# Reshaping a nanobody against a clostridial DUF1858 protein

The surface this nanobody covers is a helical patch with exposed proline and phenylalanine side chains, bordered by a loop carrying a leucine and two cysteines. It belongs to the target, a DUF1858 domain-containing protein from Clostridia.

Target sequence: MMTSVTKDTLIGEVLQADQTTAPFFFEMGMHCLGCPASAGESLEEACMVHGVPVQELIDKLNAHMSR

Starting nanobody: EVQLVESGGGLVQPGGSLTLSCAASGFTSSFYFDAWYRQAPGKKRELVAGIDLFDGSFYDDSVKGRFTISRDNAKNSVYLQMNSLRAEDTAVYYCARIYIIDGDYWYEVWGQGTLVTVSS

In silico complex, binder last:
């Protein structure tokens, strides 16, 4: 069971581990999740596209998934 | 077509309380999450709280212990009880529903927003 993510973790893997992580991806400005362009995108790649520091997203996701 | 309508915003003093409501209509998906976001002037939108279909809730650290998200399935409504309000909570609050179509794509629909002003 995944309990932490890194910059190389794929968005699809995060959603598969905990579907309640979806709001964090929408928070940073993604328009859809699970589409071919997003499911295979790493956290680093998505954050680069949306101008978010990847560590900021990682910290939020790890804190959320450990609740 | 899903429509979300927020209500309950207003002006309140620091330390006060407000209850925000979000009424959903036109929704046909059997699998979804609800969330509250907020956006203060000049700042990025931020996730405040979320609730899944099994009433599991989660909160941003800045509101944990002060805000409570809940759902009334009979009324197809989601609520945000905000207690111990601070000036920093001043924002437009949006409810959102996140749903999956055909197991593939995840979408989010938004309400119009309701303004909460916390000021002495």
């Amino acid at each position: 069971m995944m309990t932490s993510v890194t910059k190389d973790t794929l968005i699809g893997e995060v959603l598969q581990a905990d579907q309640t992580t979806a709001p964090f991806f929408f928070e940073m400005g993604m328009h859809c999740l699970g589409c071919p362009a997003s499911a295979g995108e790493s956290l680093e790649e998505a954050c680069m596209v949306h101008g978010v520091p990847v560590q900021e997203l990682i910290d939020k996701l790890n804190a959320h998934m450990s609740r | 077509e899903v429509q979300l309508v927020e209500s309950g915003g207003g002006l309140v003093q620091p330390g006060g309380s407000l209850t925000l409501s979000c009424a959903a209509s036109g929704f046909t998906s059997s699998f979804y999450f609800d969330a509250w976001y907020r956006q203060a002037p000049g700042k990025k939108r931020e996730l405040v709280a979320g609730i899944d279909l099994f009433d599991g809730s989660f909160y941003d650290d800045s509101v944990k212990g002060r805000f409570t998200i809940s759902r009334d399935n009979a009324k197809n409504s989601v609520y945000l009880q905000m207690n111990s309000l601070r000036a920093e909570d001043t924002a437009v609050y949006y409810c959102a529903r996140i749903y999956i179509i055909d197991g593939d794509y995840w979408y989010e629909v938004w309400g119009q927003g309701t303004l909460v002003t916390v000021s002495s």

Every structure and binding effect described here is computed, not measured. Numbering runs sequentially along each chain and follows no antibody scheme. Target residues are labelled as such; all others are the nanobody's.

Initially, framework residues Y37, R45 and L47 meet the target helix around P23 to E27, CDR1 and CDR2 lie near target Q19 and T20, and CDR3 reaches the loop around target L33. Each design is compared with the reference, the best design so far, beginning with the starting nanobody.

## The aromatic residues facing the helix and loop

Design 1 combines F58->H, I100->M and D104->S. In CDR2, F58 rests against target T20, P23 and H64. In CDR3, I100 grazes target Q19, and D104 grazes target L33 and G34. The combination is predicted to be damaging, and no reliable binding pose emerges. Histidine may be too polar to replace the phenyl ring, although the other swaps could contribute.

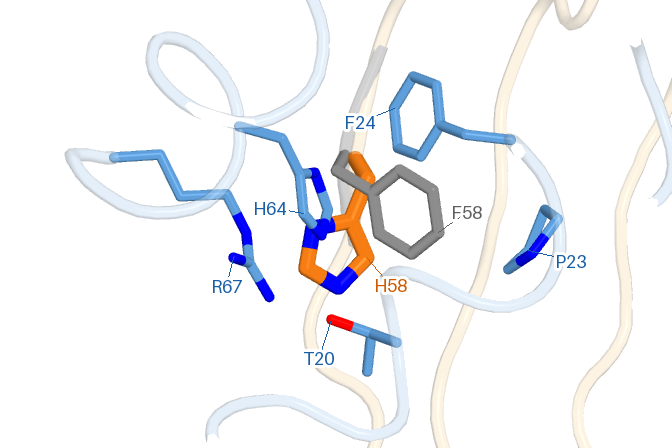
F58->H overlaid on the reference pose near target T20, P23 and H64, with the old side chain gray, the new one orange and target residues blue. Each close-up shows one of several predicted models, with close polar atoms joined by dashes; a bond that most other predictions lack is treated as absent in the text.

Design 2 carries F33->I, Y105->E, W106->Y and E108->P. F33, in CDR1, covers target Q19 and T20. Within CDR3, Y105 lies along target G34 to P36, and E108 meets target F26. W106 contacts target Q19, A22 and L33, with a backbone hydrogen bond to that leucine. The modelled interface deteriorates sharply. The nanobody cannot be placed with confidence, perhaps because rings are lost against both helix and loop.

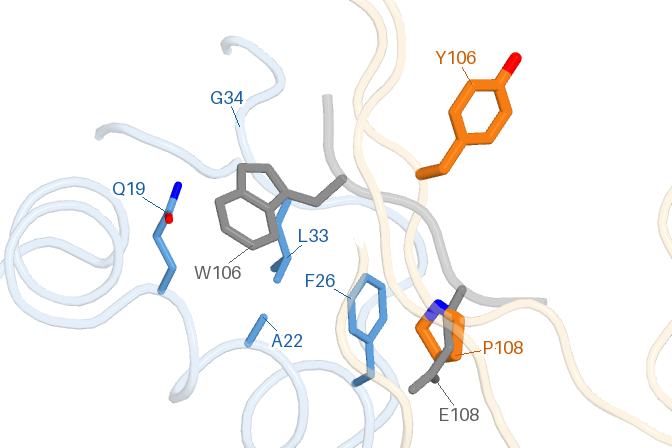
W106->Y and E108->P on the reference pose, beside target Q19, A22, F26 and L33.

Design 3 makes F33->S, S57->Q, W106->I and Y107->L. F33 and W106 share target Q19, S57 brushes target R67, and Y107 leans on target C32. These swaps are predicted to be damaging. The pose is uncertain, but removing three aromatic side chains plausibly costs buried surface.

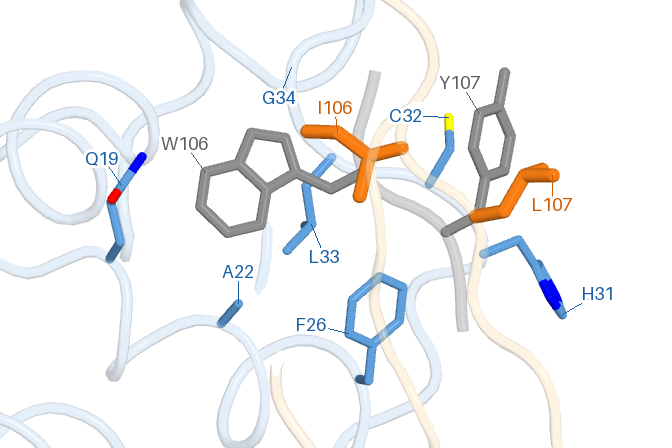
W106->I and Y107->L superimposed on the reference, with target F26, C32 and L33.

Design 4 brings together F33->G, F58->Q and Y107->F, changing both rings beside target T20 and the one on target C32. The predicted damage is large, with no dependable pose. Glycine has no side chain and glutamine is polar, so the helix probably loses hydrophobic cover.

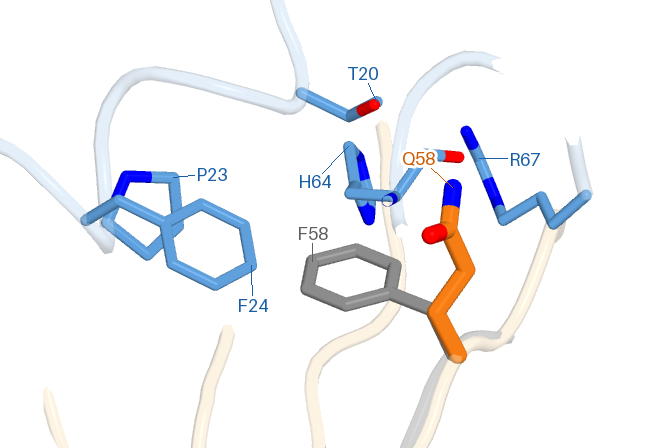
F58->Q laid onto the reference pose among target T20, P23, F24 and H64.

Design 5 contains F31->Y, F58->H, I100->Y and Y105->S. F31 and, more lightly, I100 touch target Q19; F58 sits over target P23, and Y105 follows the target loop. The modelled interface deteriorates and the pose is unresolved. Histidine at 58 is again a suspect, though it never appears alone.

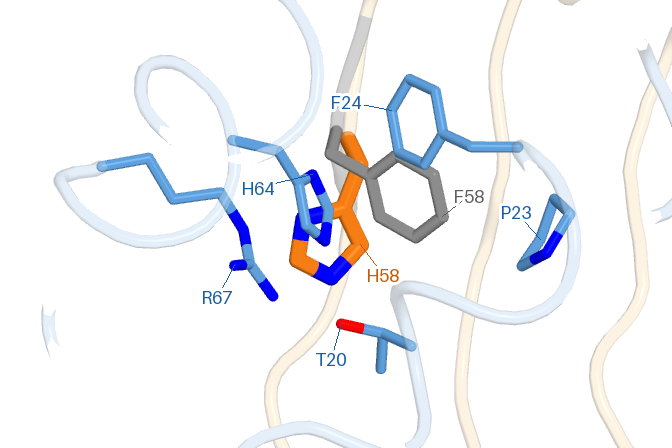
F58->H in an overlay on the reference, facing target T20, P23, H64 and R67.

## CDR3 between target Q19 and L33

Design 6 joins L53->E, W106->Y and E108->P. L53, in CDR2, has no lasting target contact, W106 spans target Q19, A22 and L33, and E108 lies against target F26. The set is predicted to be strongly advantageous, and all three swaps pass into the new reference.

Y106 keeps the tryptophan's contacts and backbone bond, adds target L15 and F26, and hydrogen-bonds to target Q19. P108 stays on target F26, while E53 skims target Q19. Elsewhere, K44 gains a salt bridge to target E56, and Y105 reaches target C32. Tyrosine may suit this partly polar site, and proline may stiffen CDR3 while offering a nonpolar face. Design 2 shares both swaps, so any benefit depends on the accompanying residues.

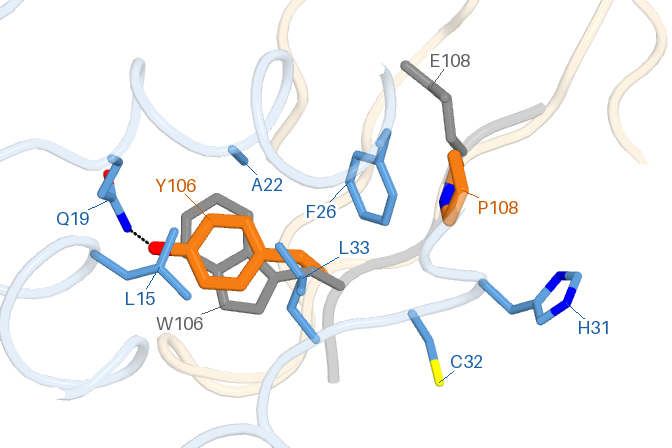
W106->Y and E108->P with target L15, Q19, A22, F26 and L33.

Design 7 introduces I100->L, D104->Q, Y105->F and Y106->N. In the new reference, I100 meets target Q19, D104 skims the target loop, Y105 covers target C32 and G34, and Y106 bridges helix and loop. The modelled interface deteriorates greatly. N106 retains only the backbone bond to target L33, and the other new residues make glancing contacts. The K44 salt bridge disappears, and F58 leaves target T20. A general loss of packing is the likely cause.

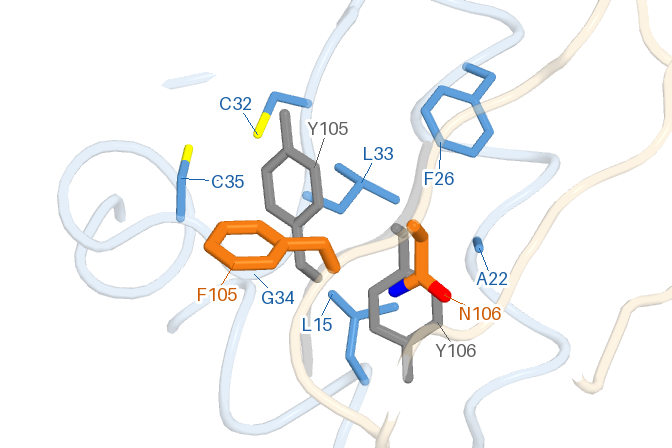
Y106->N and Y105->F beside target A22, F26 and the C32 to C35 loop.

Design 8 has F58->S, D104->S and Y106->V. F58 covers target T20, P23 and H64, D104 lightly touches target L33 and G34, and Y106 reaches as far as target L15. The swaps are predicted to be very damaging, and no trustworthy pose results. Shrinking two separate contact residues together may remove too much surface.

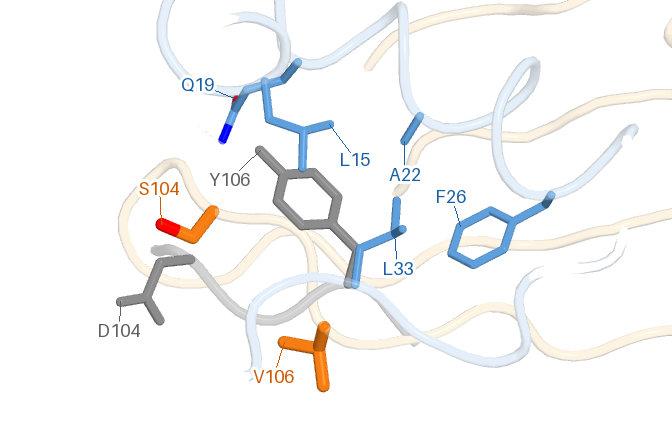
Y106->V and D104->S placed on the reference pose near target L15, Q19, F26 and L33.

Design 9 uses I98->V, D104->Q and Y106->K. I98, in CDR3, presses on target P23 and F26, Y106 shares that phenylalanine, and D104 borders the target loop. Heavy damage is predicted. The pose is unreliable, but a charged lysine probably fits poorly among these nonpolar target residues, and valine shortens the reach of position 98.

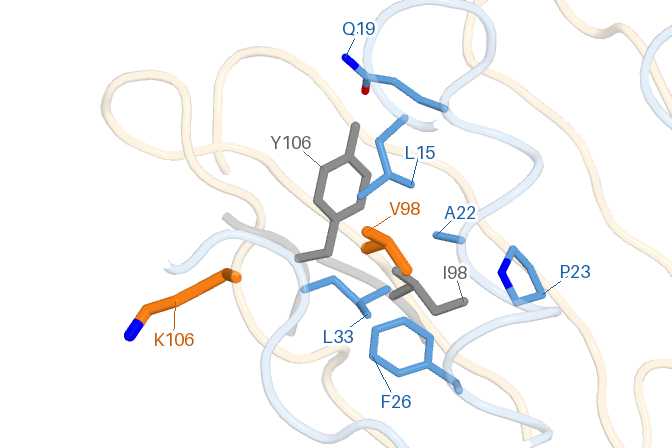
Y106->K and I98->V with target A22, P23, F26 and L33.

## Around target P23 and F26

Design 10 combines F33->Q, I98->G and Y105->M. F33 now contacts target Q19, T20 and P23, I98 contacts target P23 and F26, and Y105 rests on target C32 and G34. The modelled interface deteriorates severely, leaving no convincing pose. Stripping two hydrophobic neighbours from target P23 is a plausible reason.

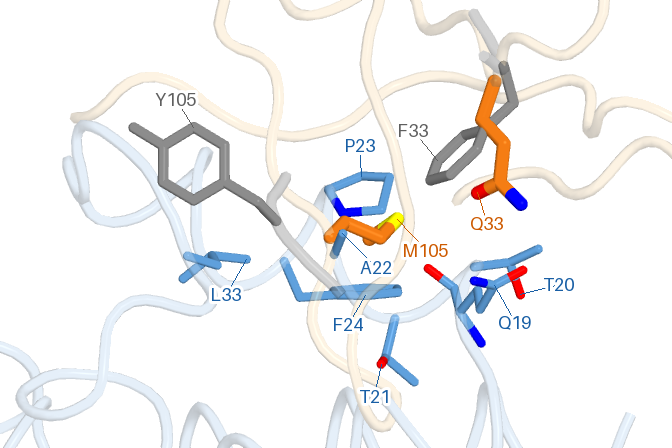
Y105->M and F33->Q overlaid on the reference, with target Q19, T20, P23 and L33.

Design 11 makes F33->Y, E53->F, Y105->H and Y106->I. F33, Y106 and, marginally, E53 all touch target Q19, while Y105 lies on the target loop. The result is predicted to be highly damaging, and the placement is uncertain. Changing so many neighbours of one glutamine may disturb the fit, but no single swap can be blamed.

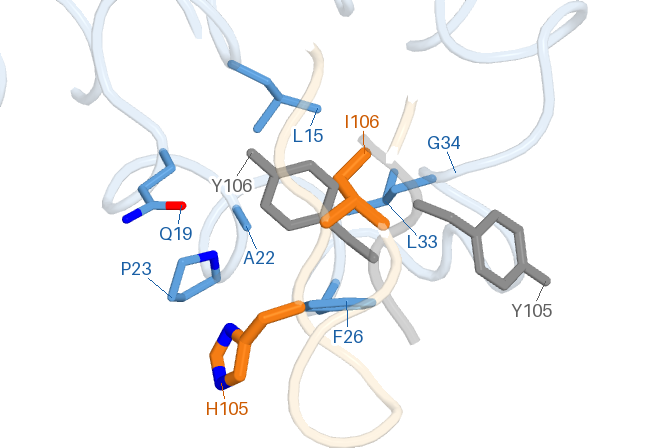
Y106->I and Y105->H near target Q19, F26, L33 and G34.

Design 12 carries F58->Q, I98->F, G103->T and Y106->W. F58 and I98 flank target P23, G103 grazes target Q19, and Y106 hydrogen-bonds to that glutamine. The modelled interface deteriorates markedly, with no settled pose. Tryptophan fits at 106 in the starting nanobody, so the lost ring at 58 or crowding at 98 may better explain the uncertain placement.

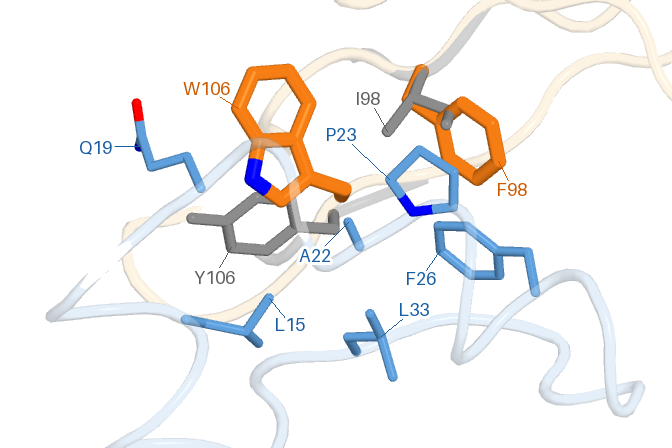
Y106->W and I98->F set on the reference pose beside target Q19, P23, F26 and L33.

## CDR3 along the target's cysteine-bearing loop

Design 13 consists of D104->L, Y106->D and P108->I. D104 brushes target L33 and G34, while Y106 and P108 both bear on target F26. The predicted effect is severely damaging, and the pose cannot be trusted. Burying aspartate in a largely nonpolar site is probably costly, and losing proline may loosen CDR3.

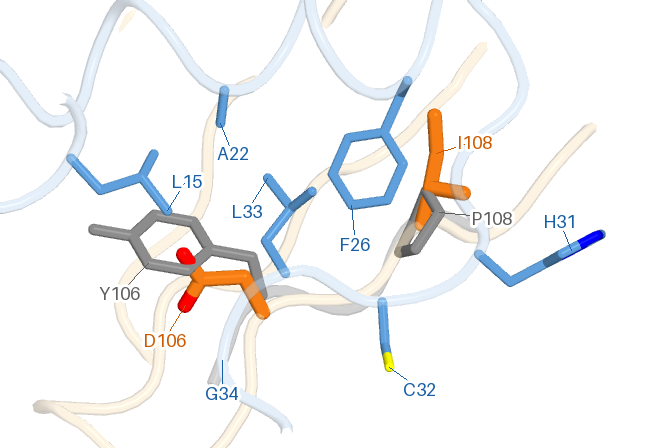
Y106->D and P108->I with target L15, F26, H31 and L33.

Design 14 introduces D104->F, Y105->W, Y107->W and P108->E. D104 and Y105 border target G34; Y107 just reaches target F26, against which P108 sits. The modelled interface deteriorates substantially. F104 and W105 only skim the target loop, W107 finds no lasting partner, and the K44 salt bridge is lost, although E108 still meets target F26. The larger rings seem to add bulk without useful packing.

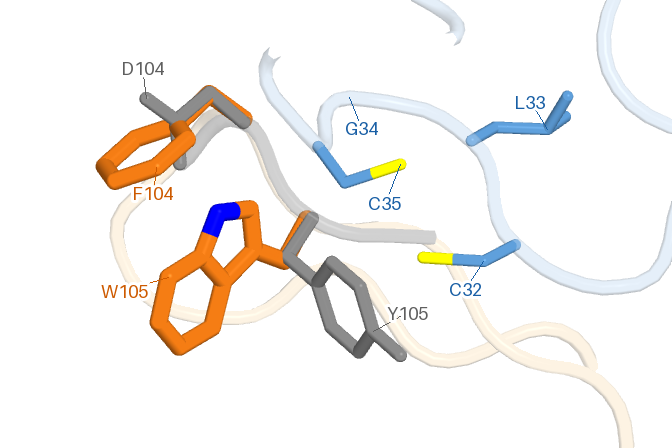
Y105->W and D104->F along target C32, L33, G34 and C35.

Design 15 brings F54->L, D104->G, Y105->I and Y106->V. F54, in CDR2, makes no persistent contact, and D104 grazes the target loop. Y105 covers target C32 and G34, and Y106 contacts target L15, Q19, A22, F26 and L33. The combination is predicted to be advantageous and becomes the reference, carrying all four swaps forward.

V106 touches only target F26 and L33, keeping the backbone bond. G104 and I105 lightly touch the loop, and L54 still has no steady partner. These contacts do not explain the gain. Glycine's flexibility and the preference of isoleucine and valine for an extended backbone might suit this stretch of CDR3. Valine also appears in design 8, so it does not ensure improvement.

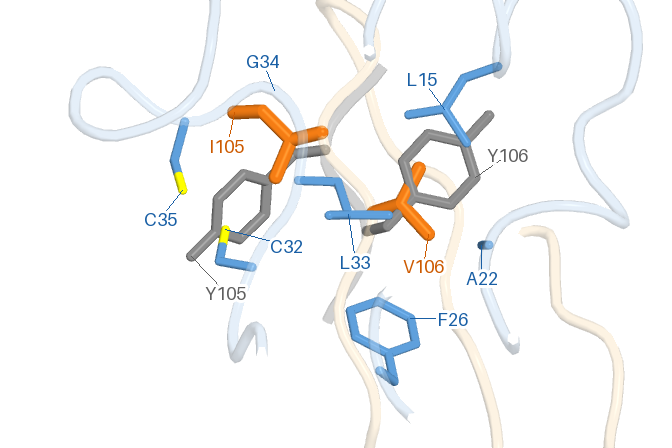
Y106->V and Y105->I beside target F26, C32, L33 and G34.

Design 16 contains F33->I, I98->L, V106->F and P108->E. F33 covers target Q19, T20 and P23, while I98, V106 and P108 surround target F26. The modelled interface deteriorates. L98 adds target A22, F106 adds target Q19 and A22, and E108 hydrogen-bonds to target H31; F31, D52 and I105 also gain contacts. However, I33 and I100 lose target Q19, and F58 loses target T20. The additions may not compensate for disturbed packing on the helix.

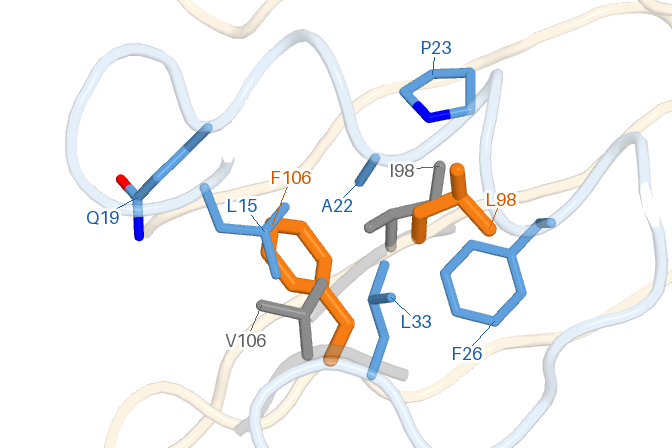
V106->F and I98->L against target Q19, A22, P23 and F26.

Design 17 makes F31->D, V106->Y and P108->A. F31 has no stable contact in this reference, V106 meets target F26 and L33, and P108 meets target F26. The swaps are predicted to be tolerated, with about the same outcome, so the reference stays. Y106 regains target L15, Q19 and A22, A108 holds target F26, D31 remains unengaged, and D52 picks up target T20. Wider contact apparently brings no net benefit here, though opposing effects could cancel.

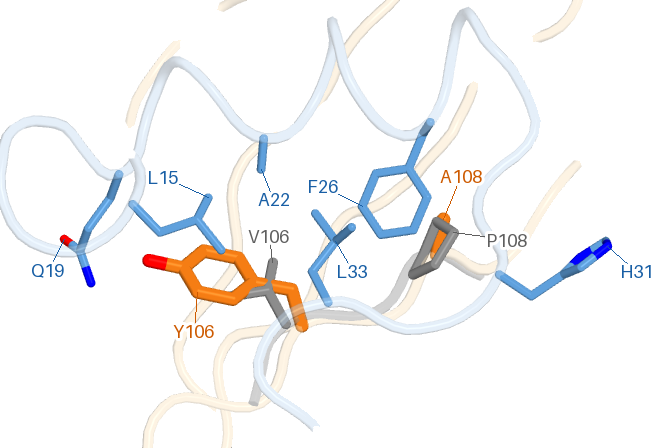
V106->Y and P108->A with target L15, Q19, A22, F26 and L33.

Design 18 combines F33->K, V106->F and Y107->V. F33 lies on target Q19, T20 and P23, V106 on target F26 and L33, and Y107 brushes target F26 and H31. The modelled interface deteriorates steeply, and no credible pose is found. A charge in place of the ring at 33 may be responsible, though the CDR3 swaps cannot be excluded.

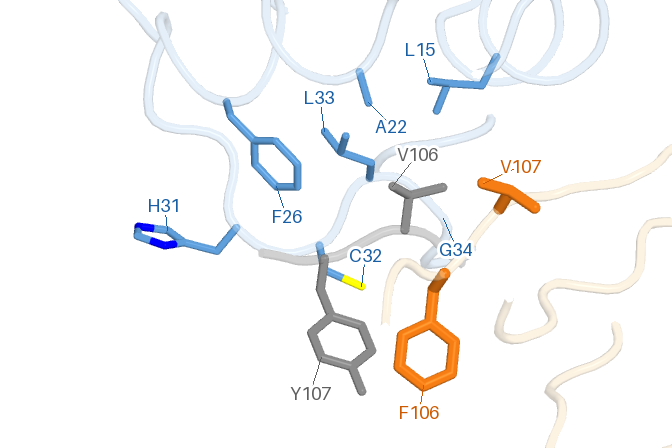
V106->F and Y107->V superimposed on the reference near target F26, H31, C32 and L33.

## The whole interface

The best design overall is design 15, predicted to be far better than the start and modelled with a confident interface. Its net swaps are L53->E, F54->L, D104->G, Y105->I, W106->V and E108->P.

Final nanobody: EVQLVESGGGLVQPGGSLTLSCAASGFTSSFYFDAWYRQAPGKKRELVAGIDELDGSFYDDSVKGRFTISRDNAKNSVYLQMNSLRAEDTAVYYCARIYIIDGGIVYPVWGQGTLVTVSS

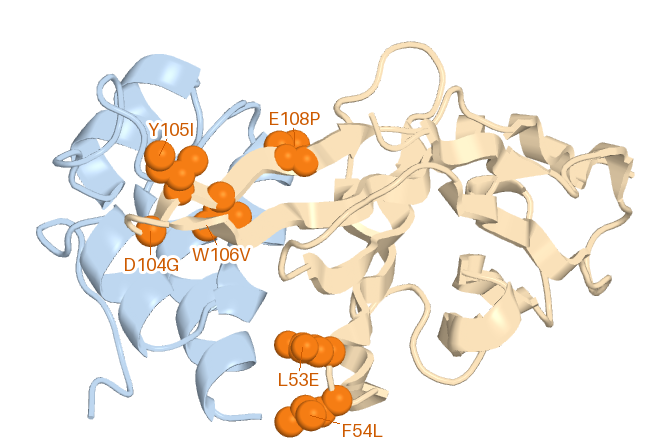
The final complex, with the target pale blue, the nanobody pale orange and side chains that differ from the start as orange spheres.

Because swaps always come in groups, preferences at single positions are inferences. The predictions favor hydrophobic cover around target P23, supplied by phenylalanine at 33 and 58 and isoleucine at 98. Every design that alters one of these fares worse. I100 adds packing on target Q19. Framework residues Y37, R45 and L47, which are never varied, provide hydrogen bonds to target P23, F26 and E27, respectively.

In CDR3, the predictions favor a residue at 106 that lies against target F26 and L33 and keeps the backbone bond to that leucine. Valine or tyrosine can serve, given suitable neighbours. Position 108 suits a compact nonpolar side chain, with proline in the best design and alanine tolerated in one combination. Glycine at 104 and isoleucine at 105 accompany the best result despite their light contacts.

The predictions argue against charged or small polar residues at 106, polar replacements at 33 and 58, and a cluster of larger rings along the target loop. They favor preserving the packing on the helix over simply adding contacts.